# Varying a minibinder against a carbonic anhydrase/acetyltransferase-like protein

The target was a carbonic anhydrase/acetyltransferase isoleucine patch superfamily-like protein from Pseudomonadota.

Target sequence: MNKPVVVLGAGGHASVLVESLKQQNRQILALIAPQCCGSRLVFDGIPVWKDDTPLLAFSPENIELVNGIGSLPGSSLRATLFSHYRQAGYRFMTVISARAYVSEYAVLAEGVQVMAGAIIQTGAQVGDNTIINSGAIIEHDCSIGAHCHIAPGAVLSGSVKMANNVHVGTGASVIQSIVIGDSAVIGAGATVTSPIAAEHTQYVAKGTLSTNRCKGK

Starting binder sequence: GEEERARLTASLEGLRFLIYTLIRDPKAKEELWEEALEEVGGERPLTPAEAQKYIEKAQRIAEAERQ

Predicted starting complex, target first:
């Protein structure tokens, strides 16, 4: 029998995970959400706990957690929660969307989350608590550390090696064999063609804004 | 804009989650959360340094509770 699951958070990221869990017929005991989060249909029928005190009613080995707190660039909140509950004896379920492709020759660690439309090719390795978000592509032999976020539609070409706590922004592209250091941040839409040192950020220039209104009408 | 406000909302929600799940004492939870709200003023996302500050404070309070 699959262990019952408790989801950390009740925001947008958690809602995507809850949908996947329901599709897999997993028992969801509760969401933990200290602040009331508006109504979401996907959460119907699931109890909400305001803190983790009710977890004390269960032995840690009898439950799995799902980290529903999304990743933000430069933030360690998601990683801190993962470490906190791991140290308390809990384990995190790896959640893979039925609409993702994950090679049987890829290795996914604990608490990895692979969203709809994502592709993970042969030889790839993905560390603990990492999010491979909707439509992201992880090409052959990539090595991705723990607590990373490969945002929607981002593409890592073959043999990219990245350390821990890396954020790859929405729609960013990384060419083959690039090395990306710990805690690096790659901005949305960036094209990475050179190594990125630890704790560095590659930005893309902001676009200009103008009104669509035509003068003289 | 809208993305910045969405990031701010998510950042504050994640921090509140951390504060309210790591700390058991209801008064300590509320005090640290209010301190964080006052610093940010609700107008911008947390910087990495601000987030780390409150993570460390919450962890220290939680550790003291367990001793």
């Amino acid at each position: 029998m699959n262990k019952p699951v408790v989801v950390l958070g009740a925001g947008g990221h958690a809602s995507v995970l809850v949908e996947s869990l329901k599709q897999q017929n997993r028992q969801i005991l509760a969401l933990i959400a200290p602040q009331c989060c508006g109504s979401r249909l996907v959460f119907d029928g699931i109890p909400v706990w305001k803190d983790d005190t009710p977890l004390l009613a269960f032995s840690p080995e009898n439950i799995e957690l799902v980290n529903g707190i999304g990743s933000l660039p430069g933030s360690s909140l998601r990683a801190t929660l993962f470490s906190h509950y791991r140290q308390a004896g809990y384990r995190f379920m790896t959640v893979i969307s039925a609409r993702a492709y994950v090679s049987e020759y890829a290795v996914l660690a604990e608490g990895v989350q692979v969203m709809a439309g994502a592709i993970i090719q042969t030889g790839a390795q993905v560390g603990d608590n990492t999010i491979i978000n909707s439509g992201a592509i992880i090409e052959h032999d990539c090595s991705i550390g723990a607590h990373c976020h490969i945002a929607p539609g981002a593409v890592l070409s073959g043999s990219v090696k990245m350390a821990n706590n890396v954020h790859v922004g929405t729609g960013a592209s990384v060419i083959q064999s690039i090395v990306i250091g710990d805690s690096a941040v790659i901005g949305a839409g960036a094209t990475v063609t050179s190594p990125i040192a630890a704790e560095h950020t590659q930005y893309v220039a902001k676009g200009t804004l103008s009104t669509n209104r035509c003068k003289g009408k | 804009g809208e993305e910045e406000r969405a990031r701010l909302t998510a950042s504050l929600e994640g921090l509140r989650f951390l504060i309210y799940t790591l700390i058991r004492d209801p008064k300590a939870k509320e005090e640290l959360w209010e301190e964080a709200l006052e610093e940010v003023g609700g107008e911008r996302p947390l910087t990495p340094a601000e987030a780390q500050k409150y993570i460390e404070k919450a962890q220290r309070i939680a550790e003291a509770e367990r001793q």

None of these binders was made or assayed, and all structures and binding effects are computed predictions.

## The middle of the binder's first helix

The first design, L15W, was a poorer predicted binder than the start, which remained the incumbent. Binder Leu15 had only grazed target Leu77, and with tryptophan there the binder could not be placed reliably. The large ring may have been hard to accommodate.

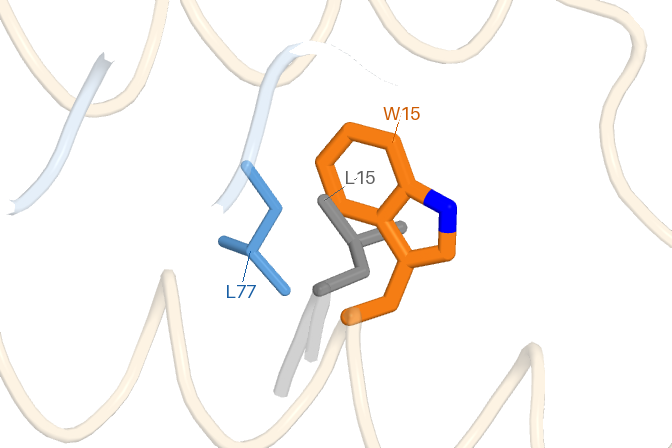
L15W beside target Leu77, with the old side chain in gray, the new one in orange and target residues in blue. Here and below, any dashes link polar atoms that lie close in one sampled model; the text follows the consensus of the predictions, so the two can differ.

With F17L, predicted affinity was higher, and this design became the incumbent. Binder Phe17 had rested against target Leu8, Gly9, Ile32, Pro34, Ile69 and Leu81. Leucine kept all but Gly9, while binder Thr21 gained contact with target Leu81, His84 and Tyr85. The smaller side chain perhaps let the helix settle more closely onto this nonpolar patch.

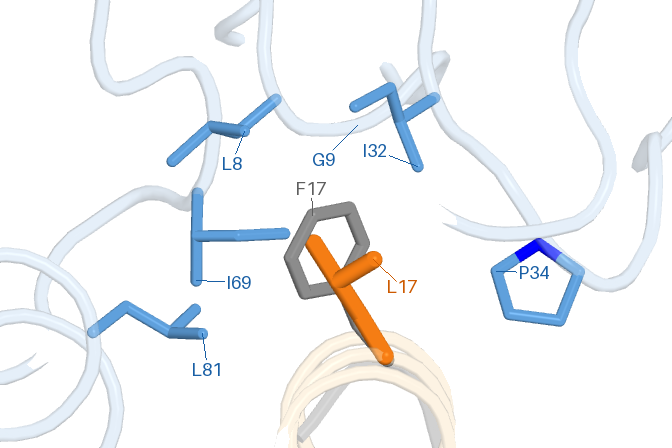
F17L among target Leu8, Gly9, Ile32, Pro34, Ile69 and Leu81.

T21V left predicted affinity about level and was not kept. Binder Thr21 had met target Leu81, His84 and Tyr85, whereas the similarly shaped valine met Asp52 and Tyr85. The threonine hydroxyl therefore seemed dispensable.

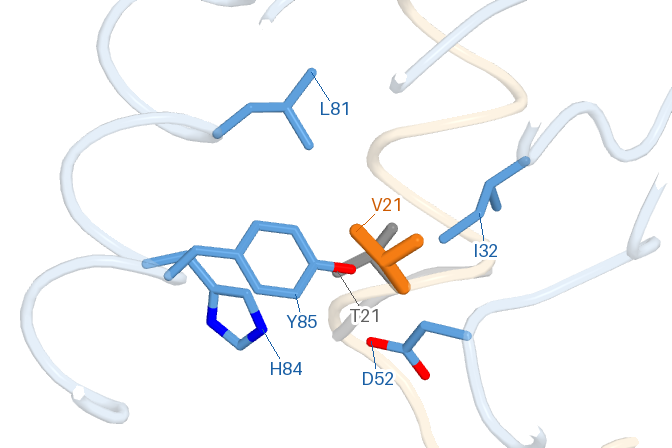
T21V with target Ile32, Asp52, Leu81, His84 and Tyr85.

L15R made a far poorer predicted binder and was discarded. In the incumbent, binder Leu15 lay against target Leu77, but arginine yielded no dependable arrangement of the complex. Burying a charge beside a nonpolar surface usually costs energy, which could explain the loss.

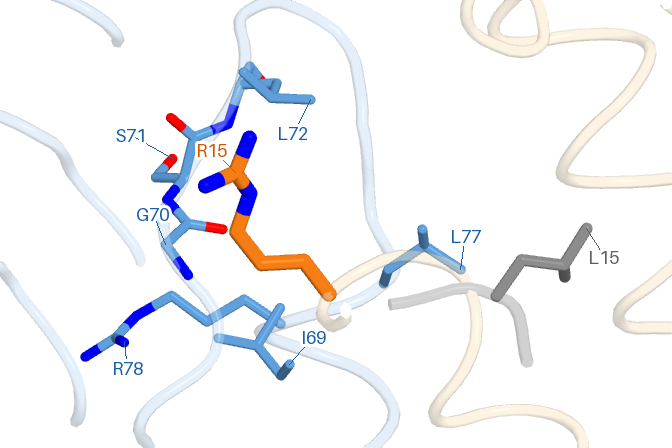
L15R laid onto the incumbent's pose, near target Ile69, Gly70, Ser71, Leu72, Leu77 and Arg78.

The predicted effect of L15M was roughly neutral, so leucine stayed. Methionine preserved the contact with target Leu77. Taken together, the variants suggested that binder position 15 suited a nonpolar side chain of moderate size.

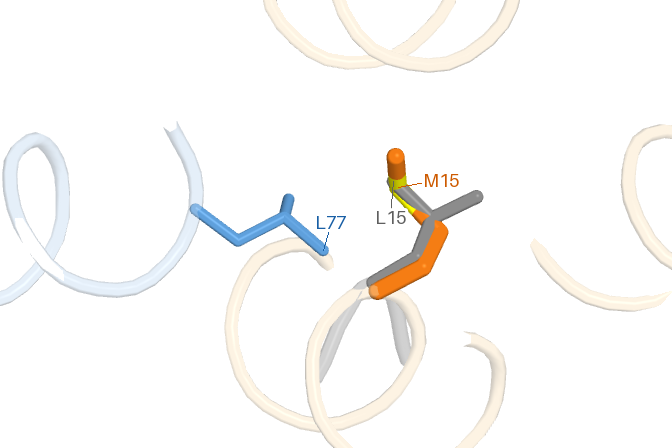
L15M next to target Leu77.

Predicted affinity was lower with Y20L, and the incumbent stood. Leucine touched target Pro34 just as binder Tyr20 had, but binder Leu17 lost target Ile32. Salt bridges also disappeared between binder Arg24 and target Asp52, and between binder Lys29 and target Asp51. The tyrosine may have helped hold its neighbors in position.

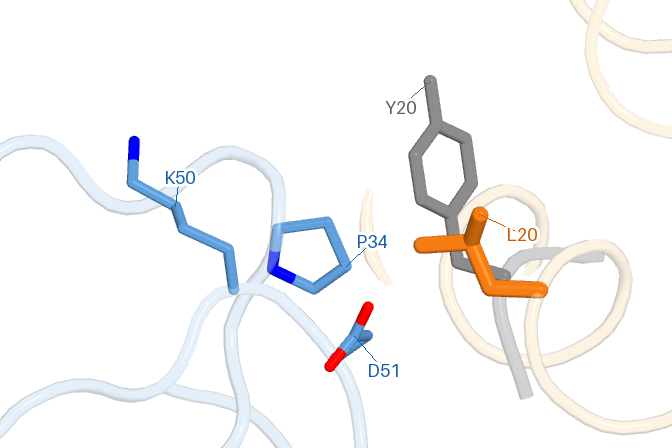
Y20L with target Pro34, Lys50 and Asp51.

L17W had a strongly negative predicted effect and was dropped. Binder Leu17 had nestled among target Leu8, Ile32, Pro34, Ile69 and Leu81, while the tryptophan design's placement was uncertain. Since leucine had also outperformed phenylalanine, the patch probably offered limited room for rings.

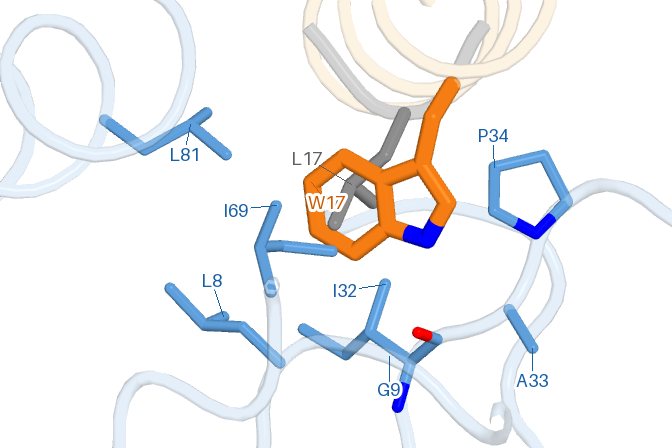
L17W amid target Leu8, Gly9, Ile32, Ala33, Pro34, Ile69 and Leu81.

## Along the first helix, near target Leu72, Gly11 and Leu77

S11Q produced a better predicted binder and was carried forward alongside F17L. Serine and glutamine alike only skimmed target Leu72 and Leu77. Elsewhere, binder Thr21 exchanged target Leu81 and His84 for Asp52, and binder Ile55 lost target Ser76. These contacts did not explain the gain, although glutamine's greater preference for helices might have contributed.

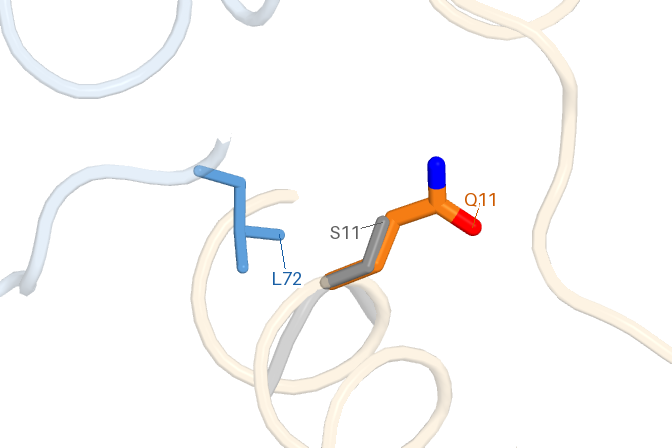
S11Q beside target Leu72.

For E13A, predicted affinity was much lower, so glutamate was retained. Binder Glu13 had brushed target Gly11 and Gln35, and alanine held no consistent contact. Binder Ala10 also lost target Leu72, while binder Gln59 reached target Thr80. Such modest shifts did not readily account for so large a fall.

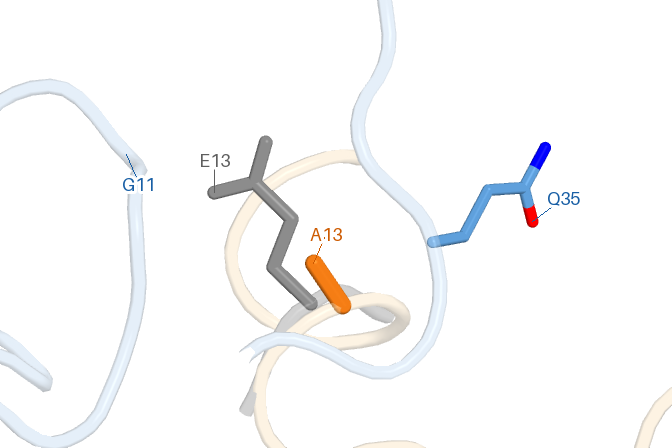
E13A near target Gly11 and Gln35.

The L18A design was a much poorer predicted binder and was set aside. Binder Leu18 had pressed against target Leu77 and Thr80, whereas alanine scarcely reached Leu77 and Leu81. Binder Glu13 gained target Gln35, but binder Ala10 again lost target Leu72. Shortening the leucine likely left a gap against the target's helix.

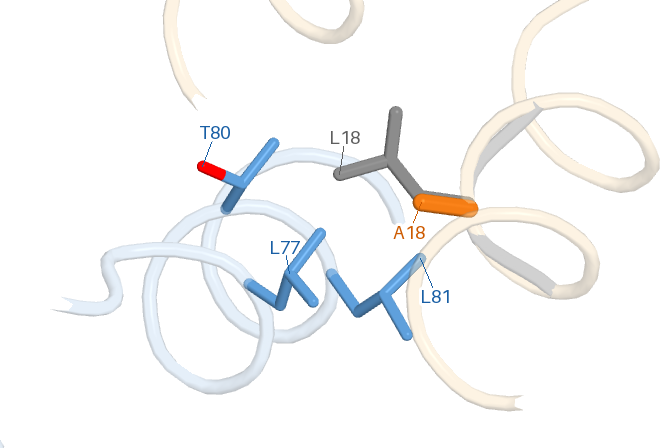
L18A facing target Leu77, Thr80 and Leu81.

## The binder's third and second helices

The predicted effect of A51E was positive, and the change joined the incumbent. Binder Ala51, in the third helix, had made no lasting contact with the target. Glutamate lay against target Ser75 and Leu77 and formed hydrogen bonds to Ser75 and the backbone of Ser76. Its length apparently brought a good hydrogen-bond acceptor to the start of a target helix, where backbone amides often lack partners.

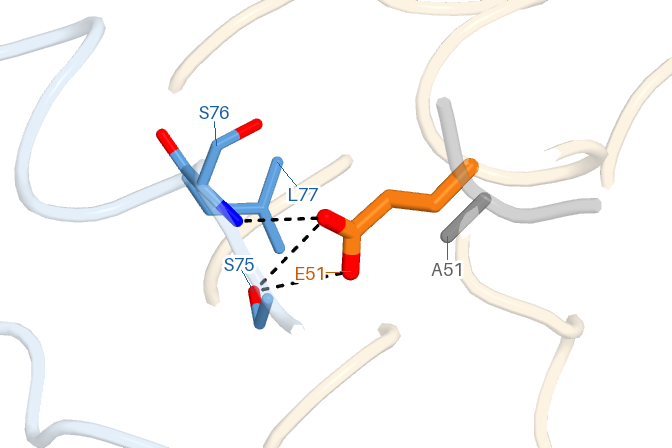
A51E with target Ser75, Ser76 and Leu77.

K29Q, in the second helix, made little difference to predicted affinity and was not adopted. Binder Lys29 had formed a salt bridge with target Asp51, which glutamine touched only lightly. The bridge seemed to add little, as is common when water competes for charged groups.

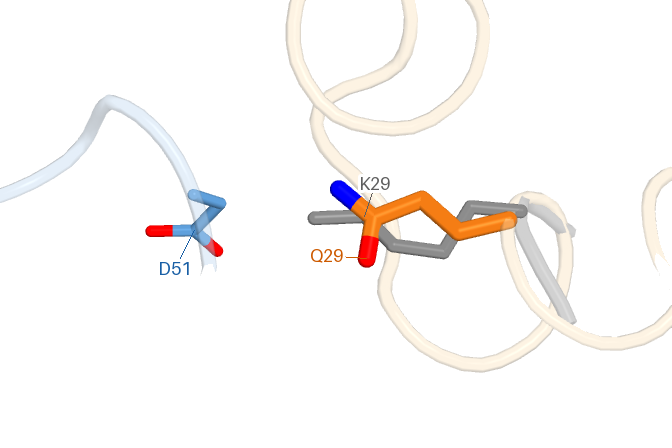
K29Q opposite target Asp51.

## Positions facing the target's loops

G14W was about as good a predicted binder as the incumbent, which kept its glycine. Binder Gly14, in the first helix, had made marginal contact with target Ile69 and Leu77. Tryptophan spread across target Ile69, Gly70, Ser71, Leu72 and Leu77, and binder Arg7 reached target Leu72. There appeared to be room for the ring, but broader contact brought no clear predicted benefit.

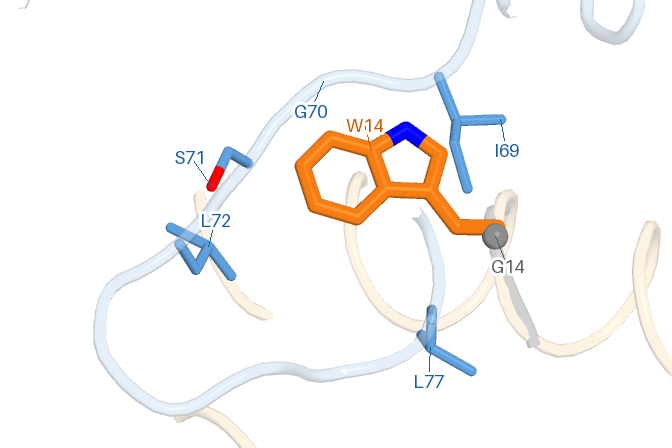
G14W alongside target Ile69, Gly70, Ser71, Leu72 and Leu77.

Q11N lowered predicted affinity, so glutamine stayed. Asparagine sat more firmly against target Leu72 than binder Gln11 had. Binder Glu51 gained a hydrogen bond to target Ser76 as binder Gln52 lost its own, and binder Thr21 moved from target Asp52 back to Leu81 and His84. These exchanges gave no clear explanation, but asparagine, like serine, favors helices less than glutamine does.

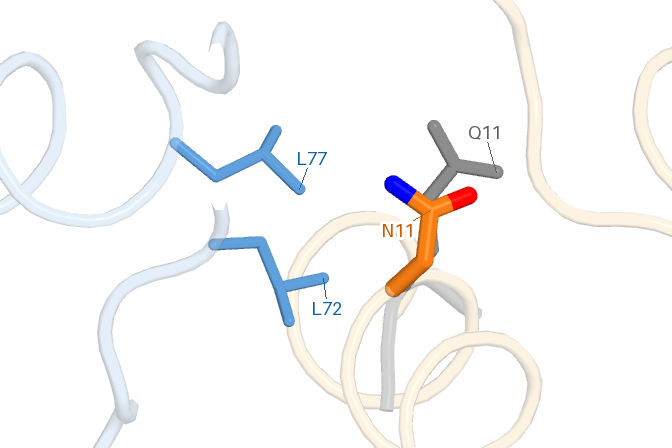
Q11N near target Leu72 and Leu77.

With E13Q, predicted affinity was essentially unchanged, and the incumbent remained. Both side chains made only faint contact with target Gly11. Set beside the alanine result, this suggested that length or polarity mattered more than charge at binder position 13.

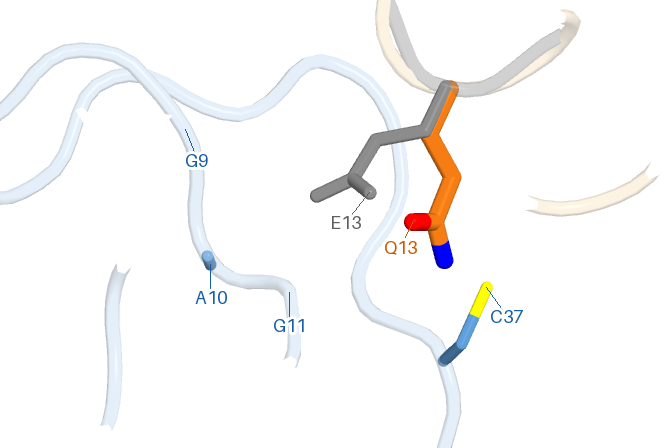
E13Q with target Gly9, Ala10, Gly11 and Cys37.

E51G had a negative predicted effect and was rejected. Glycine gave up binder Glu51's hydrogen bonds to target Ser75 and Ser76 and its contact with Leu77, while binder Thr21 traded target Asp52 for Leu81 and His84. Glycine may also have loosened the helix, but helix-friendly alanine had trailed glutamate too, which pointed to the side-chain contacts.

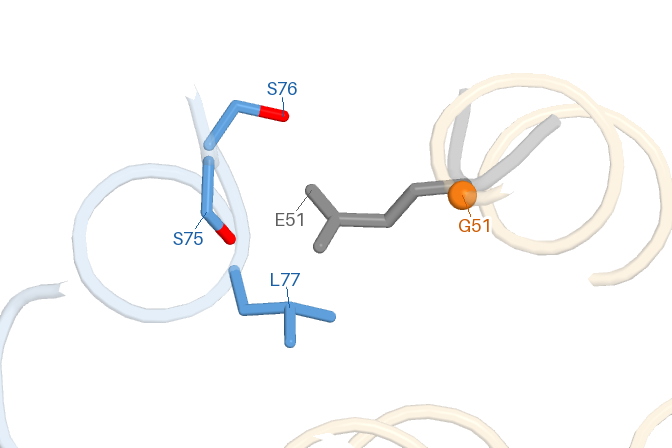
E51G beside target Ser75, Ser76 and Leu77.

The predicted effect of R16Y was close to neutral, and it was not carried forward. Binder Arg16, in the first helix, had leaned on target Pro34. Tyrosine added target Ala33 and Lys50, with a hydrogen bond to the Lys50 backbone. Binder Glu13 and Tyr20 gained target Ile69 and Asp51, respectively, and a backbone hydrogen bond linked binder Thr21 to target His84. However, binder Leu17 and Tyr20 both lost target Pro34, so gains and losses may have canceled.

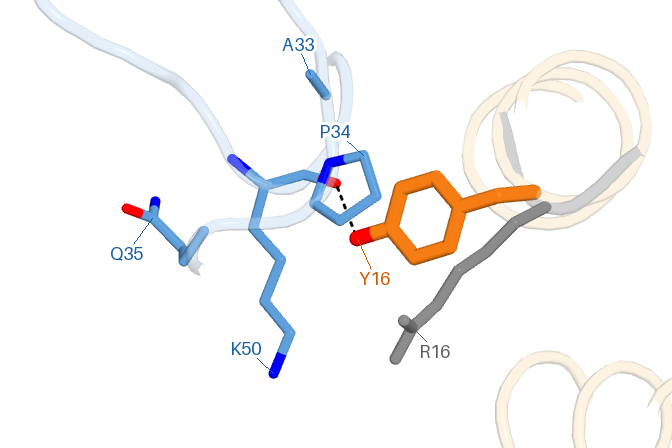
R16Y with target Ala33, Pro34, Gln35 and Lys50.

## The whole interface

The best design overall was F17L+S11Q+A51E, a far better predicted binder than the start, with a confidently modeled interface.

Final binder sequence: GEEERARLTAQLEGLRLLIYTLIRDPKAKEELWEEALEEVGGERPLTPAEEQKYIEKAQRIAEAERQ

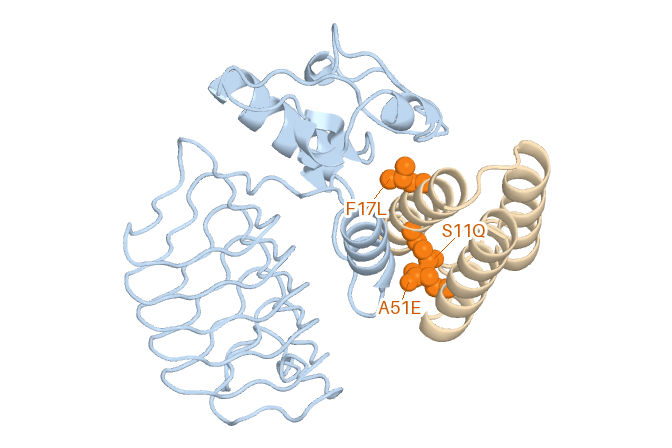
The final complex, with the target in pale blue, the binder in pale orange and the side chains of F17L+S11Q+A51E as orange spheres.

The predictions favored a nonpolar core on the binder's first helix. Binder Leu17 occupied the patch formed by target Leu8, Ile32, Pro34 and Leu81, and binder Leu18 covered target Leu77, Thr80 and Leu81. Flanking them, leucine or methionine at binder position 15 suited target Leu77, and tyrosine was preferred to leucine at position 20, against target Pro34.

Around that core, they favored glutamate at binder position 51 for hydrogen bonds to target Ser75 and Ser76, glutamine at binder position 11, and glutamate or glutamine at 13. Binder positions 14, 16, 21 and 29 tolerated the changes tried without clear benefit. The choices to avoid in the binder, by these predictions, were aromatic bulk at 17, tryptophan or arginine at 15, and shorter side chains at 11, 13, 18 and 51.